# Nanobody swaps at the GrdX interface

The target is the GrdX protein from Proteiniborus sp. DW1.

Target sequence: MEKVIITNNPLIKEKFASTYEVELYHKDYLGVLETVRDKIHLGHELLSHPLAGSIKPNETPYRTILISKNKKQLDMKSLTIIESAIETTKKFIANRPTPDWKDIALFDFQTVDLSLIENVLSNLI

Starting nanobody, numbered sequentially along the chain: EVQLVESGGGVVQPGGSLRLSCVASRIRLAGAIMAWYRQTPGNQRDWLATILRSGKAIYADSVKGRFTVSRDNAKNTVYLQMNSLRPEDTALYYCRDLRYSYWGQGTLVTVSS

Predicted complex (target, then binder):
């Protein structure tokens, strides 16, 4: 199955653009999720979970999500998952907005985001 | 060159605890982002925990609440405290410097009843 990486993390483009199709967006965390929702409505399906487990969506500014390249009919499973992730992200942001991180912390969150998608990609056939 | 050396693995009964150590040479951990992984035979390495340079830790869902990562910059060492161990925690455990992708050689943890 061909894959597209949807991300706001420039380190993902740097590390993976020679191997995978990477779409880099200049958006915040919620913006990435909304972009993926738009892709799902066009017929793409989720290949990775839109939330990063133990990293709160209001803590890190970076998110990388894997979707199918091929379009099919709307996948209701993917739509349900992305809508839940968007709702969760909005609740976390409303409770506590993402801190104004300094550049060194921003780079650290980029590095963590990379390590998480590496783990996802290594576990796919 | 840079070396990461894990230690503290061994055999432990279910419900037991172990503390793993990762000692670095030729790199200062104070400025590093360090992570722990584990690997069972026939599988890829699974991410467990990361400790940021700030000391903030993040965890995989499978170990949250049972494992704690910490750092002692004076000893150039990162620790993984493992509590409430289960047979499925049996694996080879690795530390990794995420910025430069250096890996240790691993330390074996066996949890057997």
């Amino acid at each position: 199955m061909e894959k597209v990486i949807i991300t706001n993390n420039p380190l993902i483009k740097e590390k993976f653009a020679s191997t995978y199709e990477v779409e880099l967006y200049h958006k915040d965390y919620l913006g990435v999720l909304e972009t993926v929702r738009d892709k799902i409505h066009l017929g793409h399906e989720l290949l990775s979970h839109p939330l990063a487990g133990s990293i709160k969506p209001n803590e890190t500014p970076y998110r990388t999500i894997l979707i199918s390249k091929n379009k099919k009919q709307l996948d209701m499973k993917s739509l349900t998952i992305i809508e839940s992730a968007i709702e969760t992200t909005k609740k976390f942001i409303a409770n506590r907005p993402t801190p104004d991180w300094k550049d060194i912390a921003l780079f650290d969150f980029q590095t963590v985001d990379l390590s998480l998608i590496e783990n996802v990609l290594s576990n796919l056939i | 060159e840079v070396q990461l050396v894990e230690s503290g693995g061994g055999v432990v009964q279910p419900g037991g605890s172990l503390r793993l150590s990762c000692v670095a040479s030729r790199i200062r951990l104070a400025g590093a982002i360090m992570a722990w992984y584990r690997q069972t035979p026939g599988n890829q390495r699974d991410w467990l925990a990361t400790i940021l340079r700030s000391g903030k830790a993040i965890y995989a869902d499978s170990v949250k609440g049972r494992f704690t990562v910490s750092r002692d910059n004076a000893k150039n060492t990162v620790y993984l405290q493992m509590n409430s161990l289960r047979p499925e925690d049996t694996a080879l455990y690795y530390c990794r410097d995420l910025r430069y992708s250096y890996w240790g050689q691993g330390t074996l943890v066996t949890v057997s009843s």

All structures and effects described here come from a structure prediction model rather than from measurement, and real binding may differ.

## The surface around target D108

The first mutant is I33T+L52F+R53S+R99S. In the starting binder, I33 of CDR1 rests on target D108 and T111, and R99 of CDR3 grazes target F107 and T111. In CDR2, L52 lies against target F109, while R53 leans on target I104 and forms a salt bridge with D108. Predicted affinity is far lower than that of the starting design, which remains the running best. The model finds no reliable way to dock the mutant. The swaps alter size, polarity and charge together, so the loss cannot be assigned to any one of them.

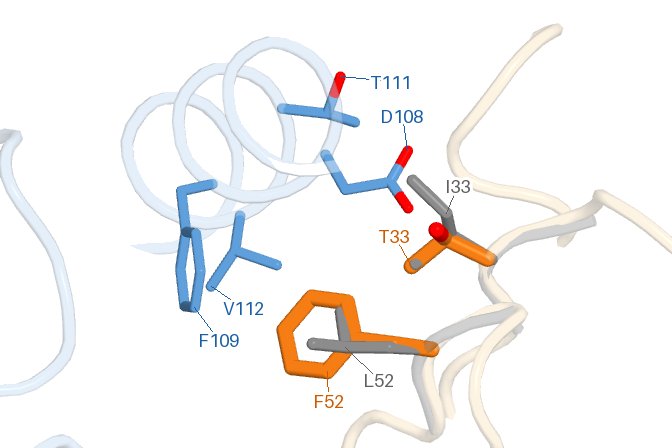
L52F and I33T laid onto the earlier design's pose beside target D108, F109, T111 and V112, with old side chains in gray, new ones in orange and target residues in blue. Each close-up shows one of several predicted models, with close polar atoms joined by dashes; the text counts only contacts that most of the models share.

A single swap, R53N, replaces the binder arginine that touches target I104 and pairs with D108. The predicted outcome for binding is a steep decline, again without a dependable complex. Asparagine can form hydrogen bonds, but it is short and neutral. The site probably needs the positive charge of arginine, its long aliphatic stem, or both.

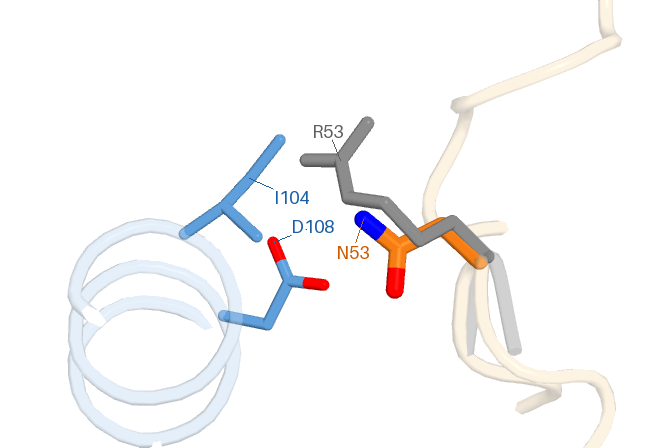
R53N laid onto the earlier design's pose, with target I104 and D108.

## CDR2 and the target loop

Binder I58, in CDR2, sits against I55 in a loop of the target. With I58V, predicted binding drops sharply. The mutant has no well-defined placement, so its contacts cannot be read. Valine is just one carbon smaller than isoleucine, which suggests that the position depends on a side chain long enough to reach the target's hydrophobic surface.

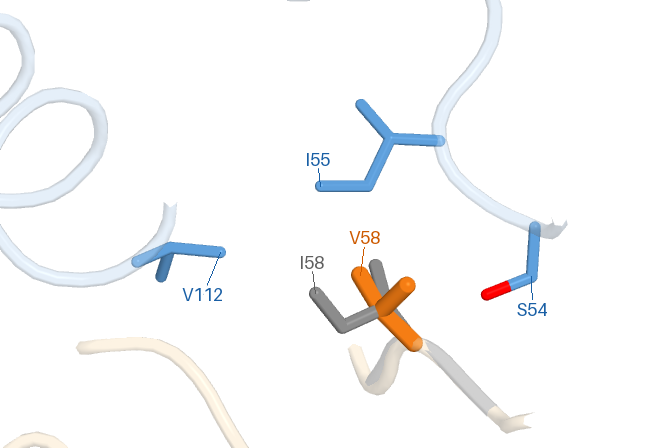
I58V laid onto the earlier design's pose, with target S54, I55 and V112.

Binder K56, also in CDR2, forms a salt bridge with target E59. Next to the running best, the K56Y mutant is predicted to bind better, and the swap is carried forward. The tyrosine hydrogen-bonds to E59 and lies against both E59 and target F109. An exposed salt bridge often contributes little because water competes for both charges. Tyrosine likely gains by keeping a polar link to the glutamate while also covering nonpolar surface.

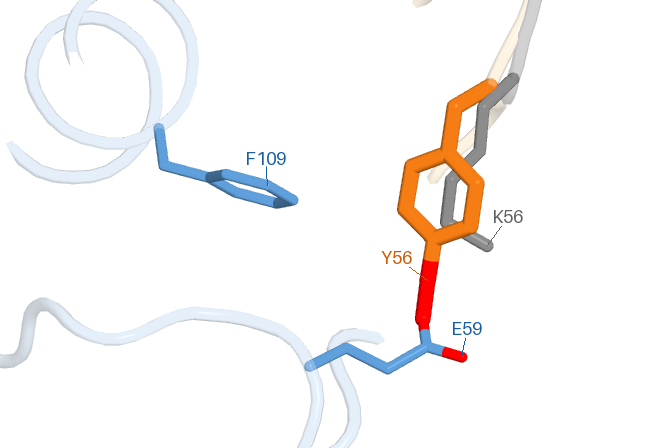
K56Y with target E59 and F109.

## The rim near target W101 and F107

In the running best, binder R99 only brushes target T111. After R99I, predicted affinity is about the same, and the swap is not kept. The isoleucine makes marginal contact with target F107. In the binder framework, Q44 now touches target S122, and W47 meets target N119 and forms a backbone hydrogen bond with it, without a net benefit. Position 99 seems too peripheral for its chemistry to matter much here.

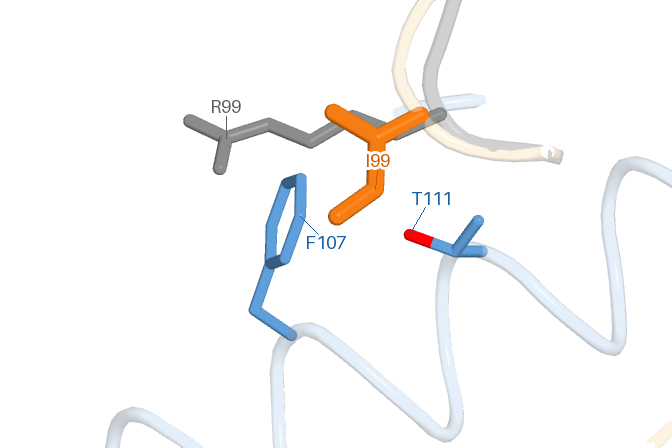
R99I with target F107 and T111.

The swap S54I concerns the binder's own S54, a CDR2 residue with no consistent target contact. It gives a better predicted binder, which becomes the running best. The isoleucine settles against target W101. A small serine leaves that tryptophan unused, and a larger hydrophobic side chain plausibly extends the interface by covering part of it.

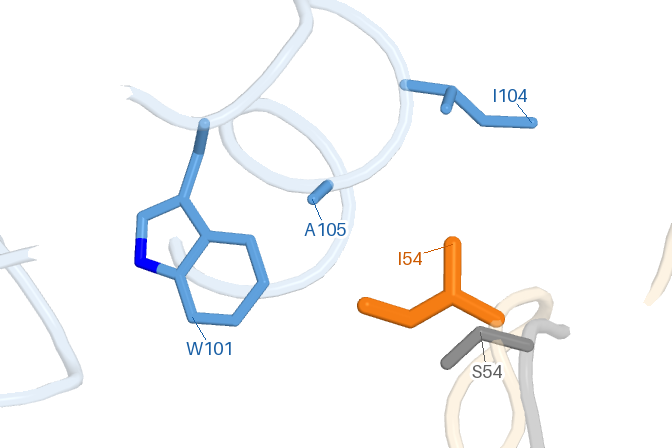
Binder S54I with target W101, I104 and A105.

R99I is now made in the design carrying Y56 and I54, where binder R99 has no lasting contact with the target. Predicted affinity is similar to that of the running best, so the arginine stays. The isoleucine does rest on target F107, but a hydrophobic contact at this edge apparently adds too little to register.

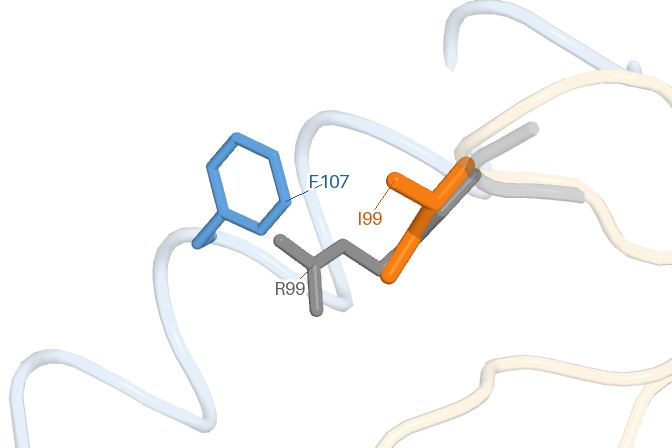
R99I with target F107.

The swap I54F puts an aromatic ring in place of the binder isoleucine that touches target W101. The expected result for binding is a decline, and I54 is retained. Phenylalanine keeps the W101 contact and also reaches target A105, so the contacts alone do not explain the loss. Touching more of the target does not guarantee a better fit.

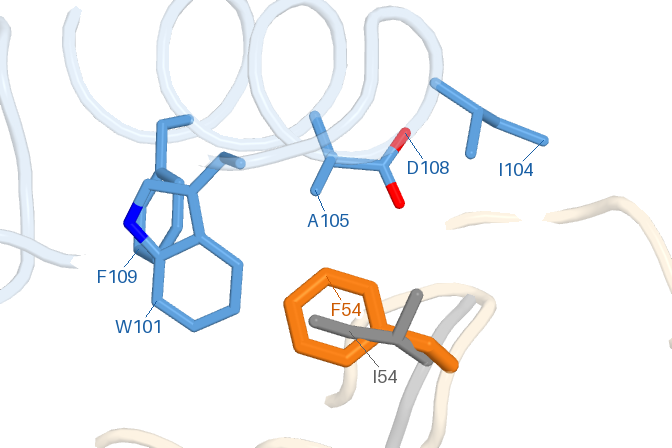
I54F with target W101, I104, A105, D108 and F109.

## The helical face and its borders

Binder I33 lies on target D108 and T111. With I33G, modelled binding falls a long way. Glycine scarcely reaches D108, and the effects spread through CDR2: binder R53 no longer rests on D108, Y56 loses its hydrogen bond to target E59, and Y59 loses its backbone hydrogen bond to target S54. New contacts from binder W47, T50 and Y56 to target S115, V112 and I55, respectively, do not compensate. A side chain at position 33 probably fills space against the helix and helps hold the neighbouring contacts in register.

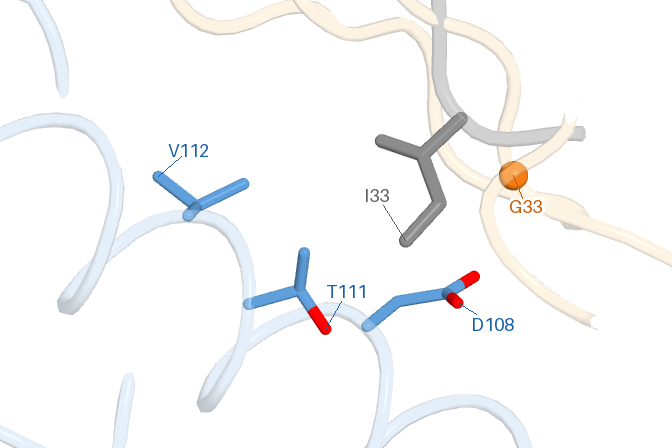
I33G with target D108, T111 and V112.

In CDR3, binder L98 sits against target S115. The L98F mutant is predicted to bind less well than the running best. The phenylalanine touches target S54, V112 and S115 and forms a backbone hydrogen bond with S115, but the whole binder shifts. It gains contacts elsewhere, including a hydrogen bond from its Y37 to target S54, while W47, I54 and Y56 come away from target L116, W101 and F109, respectively. The ring appears to be accommodated only by moving the binder, at the cost of the hydrophobic contacts gained in CDR2.

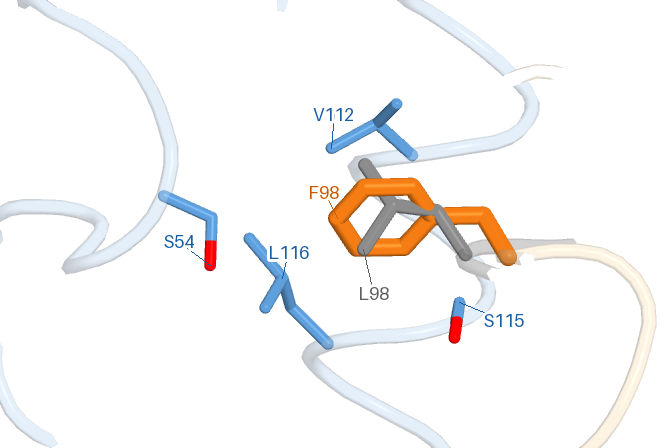
L98F with target S54, V112, S115 and L116, the old binder laid onto the new pose.

The swap I54Y again replaces the binder isoleucine beside target W101. Predicted affinity is about the same, and the running best is unchanged. The tyrosine only skims target I104. Binder D46 gains a hydrogen bond to target N123, whereas R53 loses its packing and backbone hydrogen bond with D108, and Y56 loses its hydrogen bond to E59. The contacts do not show why tyrosine is tolerated when phenylalanine is not, and ring size alone cannot account for the difference. Neither improves on isoleucine.

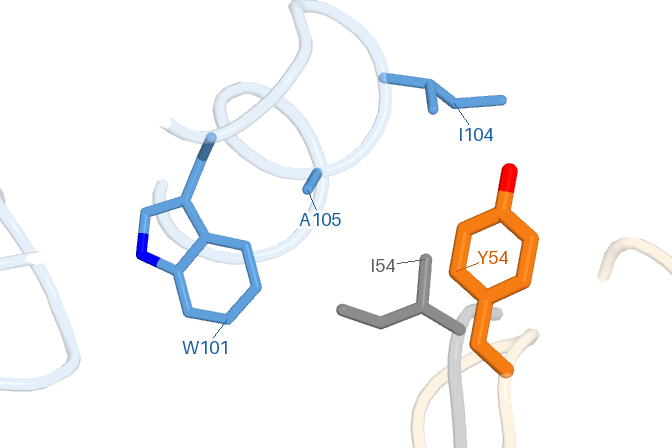
I54Y with target W101, I104 and A105.

## The patch around target F109 and V112

In the running best, binder I58 touches both target I55 and V112. I58L yields a better predicted binder and is carried forward. Leucine keeps both contacts and adds target F109. Around it, binder Q44 gains a hydrogen bond to target N123, I54 reaches target A105, and W47 moves from target L116 to S54, while binder Y59 gives up its backbone hydrogen bonding to that serine. Leucine has the same volume as isoleucine but branches farther from the backbone. Together with the valine result, this suggests that the patch favors hydrophobic bulk toward the tip of the side chain.

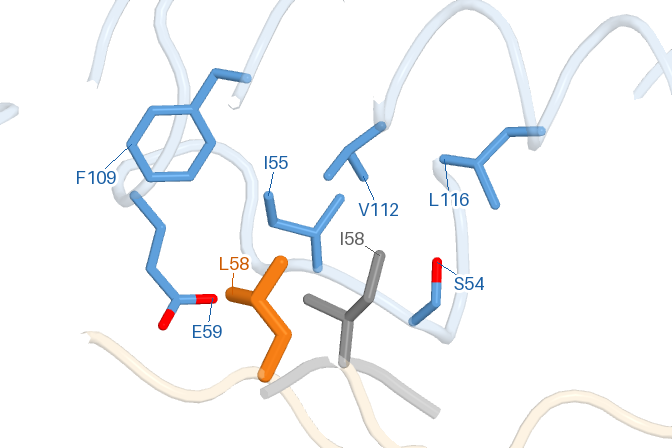
I58L with target S54, I55, E59, F109, V112 and L116.

The next mutant is I33R+L58M+L98A+R99V. Before the swaps, binder I33 touches target D108 and T111, L58 touches I55, F109 and V112, L98 touches V112 and S115, and R99 is barely within reach of T111. Predicted affinity is far below that of the running best, and no trustworthy arrangement of the complex emerges. Arginine might crowd position 33, alanine might leave a gap at 98, and methionine might fit less well at 58, but this mutant cannot separate those possibilities.

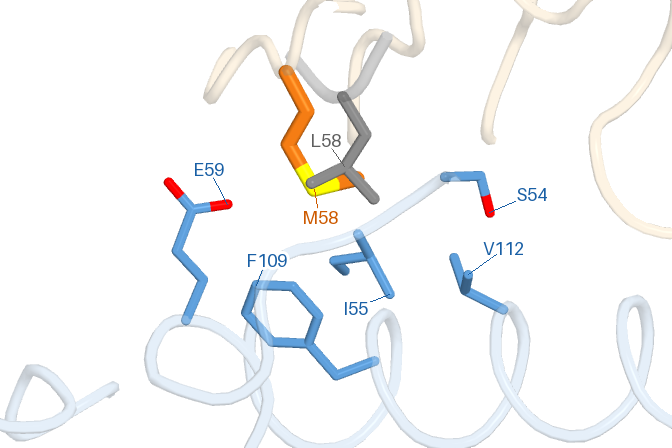
L58M laid onto the earlier design's pose, with target S54, I55, E59, F109 and V112.

R99I is made alone in the design that carries L58, where binder R99 still grazes target T111. The predicted outcome is a decline in binding. Isoleucine makes the same faint contact with T111, so the contacts offer no explanation. Since the swap is neutral in earlier designs, its effect seems to depend on the rest of the binder.

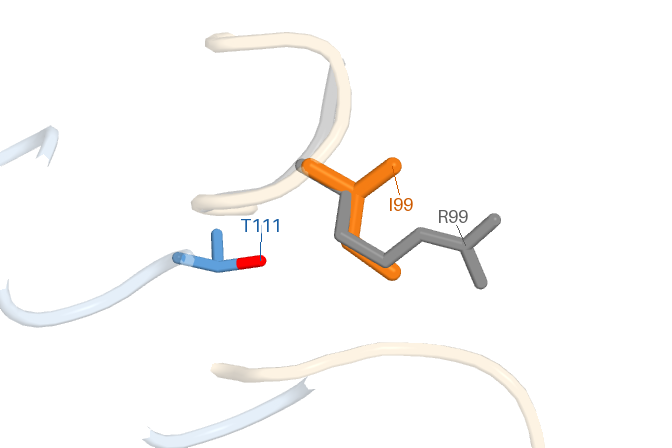
R99I with target T111.

## Binder residues facing target D108

Binder L52 now lies across target D108 and F109. With L52G, binding is expected to fall steeply, and the model cannot place the mutant with confidence. Removing the side chain probably opens a gap beside the F109 ring, and glycine may also make CDR2 more flexible.

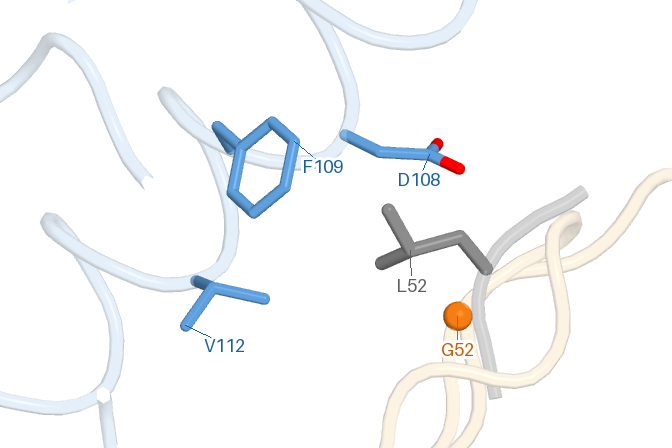
L52G laid onto the earlier design's pose, with target D108, F109 and V112.

L52I replaces the same binder leucine, against target D108 and F109, with its isomer. This mutant is predicted to bind worse than the running best, so L52 stays. Isoleucine touches the same residues, while binder W47 regains target L116 and Q44 loses its hydrogen bond to target N123. The local contacts give no clear cause, although branching next to the backbone may seat the binder a little differently. Hydrophobicity alone does not appear sufficient at this position.

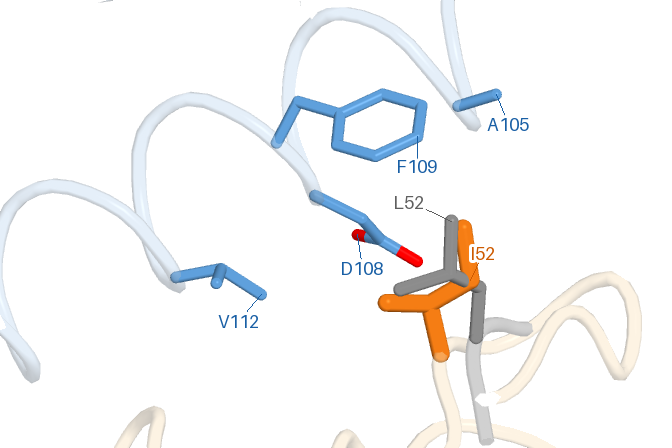
L52I with target A105, D108, F109 and V112.

The mutant A32T+I33V+R99I+Y100G changes both CDR1 and CDR3. Binder A32 and Y100 have no regular contact with the target, I33 rests on target D108 and T111, and R99 brushes T111. After these swaps, predicted affinity is higher, and all four are kept. V33 holds on to D108 but not T111, I99 lightly touches both, and T32 and G100 stay clear of the target. In the binder framework, Q44 now lies against target N123, and D61 gains a backbone hydrogen bond to target S54. The gain may come from small changes in loop shape or seating. No single swap can take the credit, and R99I alone lowers predicted binding in this same design.

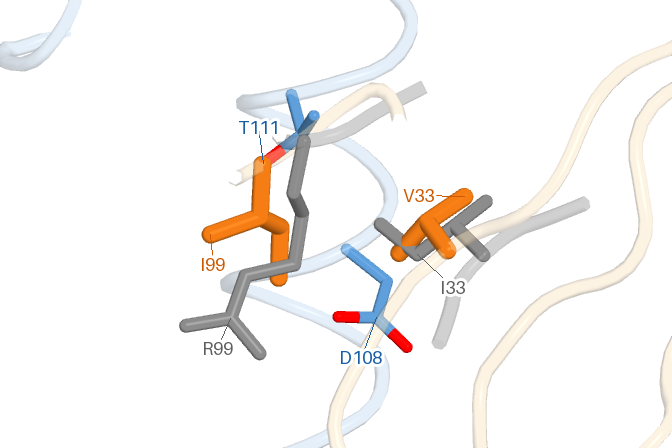
I33V and R99I with target D108 and T111.

## The complex as a whole

That mutant is the best design overall. It differs from the start by A32T+I33V+S54I+K56Y+I58L+R99I+Y100G, is predicted to bind far better, and has a confidently modelled interface.

Final nanobody: EVQLVESGGGVVQPGGSLRLSCVASRIRLAGTVMAWYRQTPGNQRDWLATILRIGYALYADSVKGRFTVSRDNAKNTVYLQMNSLRPEDTALYYCRDLIGSYWGQGTLVTVSS

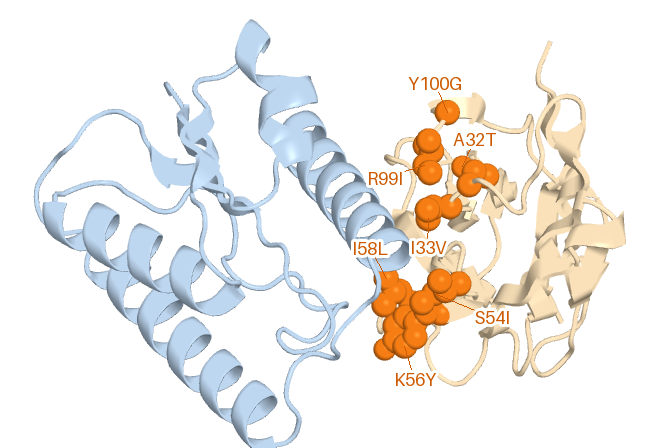
The whole final complex, with the target in pale blue, the binder in pale orange and the side chains that differ from the start as orange spheres.

## What GrdX favors in a binder

The predictions favor an interface carried mainly by CDR2 and centred on target D108 and F109. Binder position 53 calls for arginine, which pairs with D108 and lies along I104. Leucine is preferred at binder 52, against D108 and F109, and at binder 58, against I55, F109 and V112. Tyrosine at binder 56 combines a hydrogen bond to target E59 with packing on W101 and F109, and isoleucine at binder 54 covers target W101 and A105.

Outside CDR2, the models favor a modest aliphatic side chain at binder 33, isoleucine or, in the final combination, valine, and a leucine at binder 98 against target T111 and S115. Binder R96 pairs with target E118, and framework Q44, W47 and D61 meet target N123 and S54, although none of these positions is tested by a swap. Binder 99 is peripheral and shows no consistent preference.

The largest predicted losses from single swaps come from shrinking binder 33 or 52 to glycine, shortening 58 to valine, or replacing R53 with asparagine. Isoleucine at 52 and phenylalanine at 54 or 98 are also disfavored. Overall, the predictions favor well-fitted hydrophobic side chains around a preserved salt bridge to target D108, and they do not reward extra bulk or extra contacts for their own sake.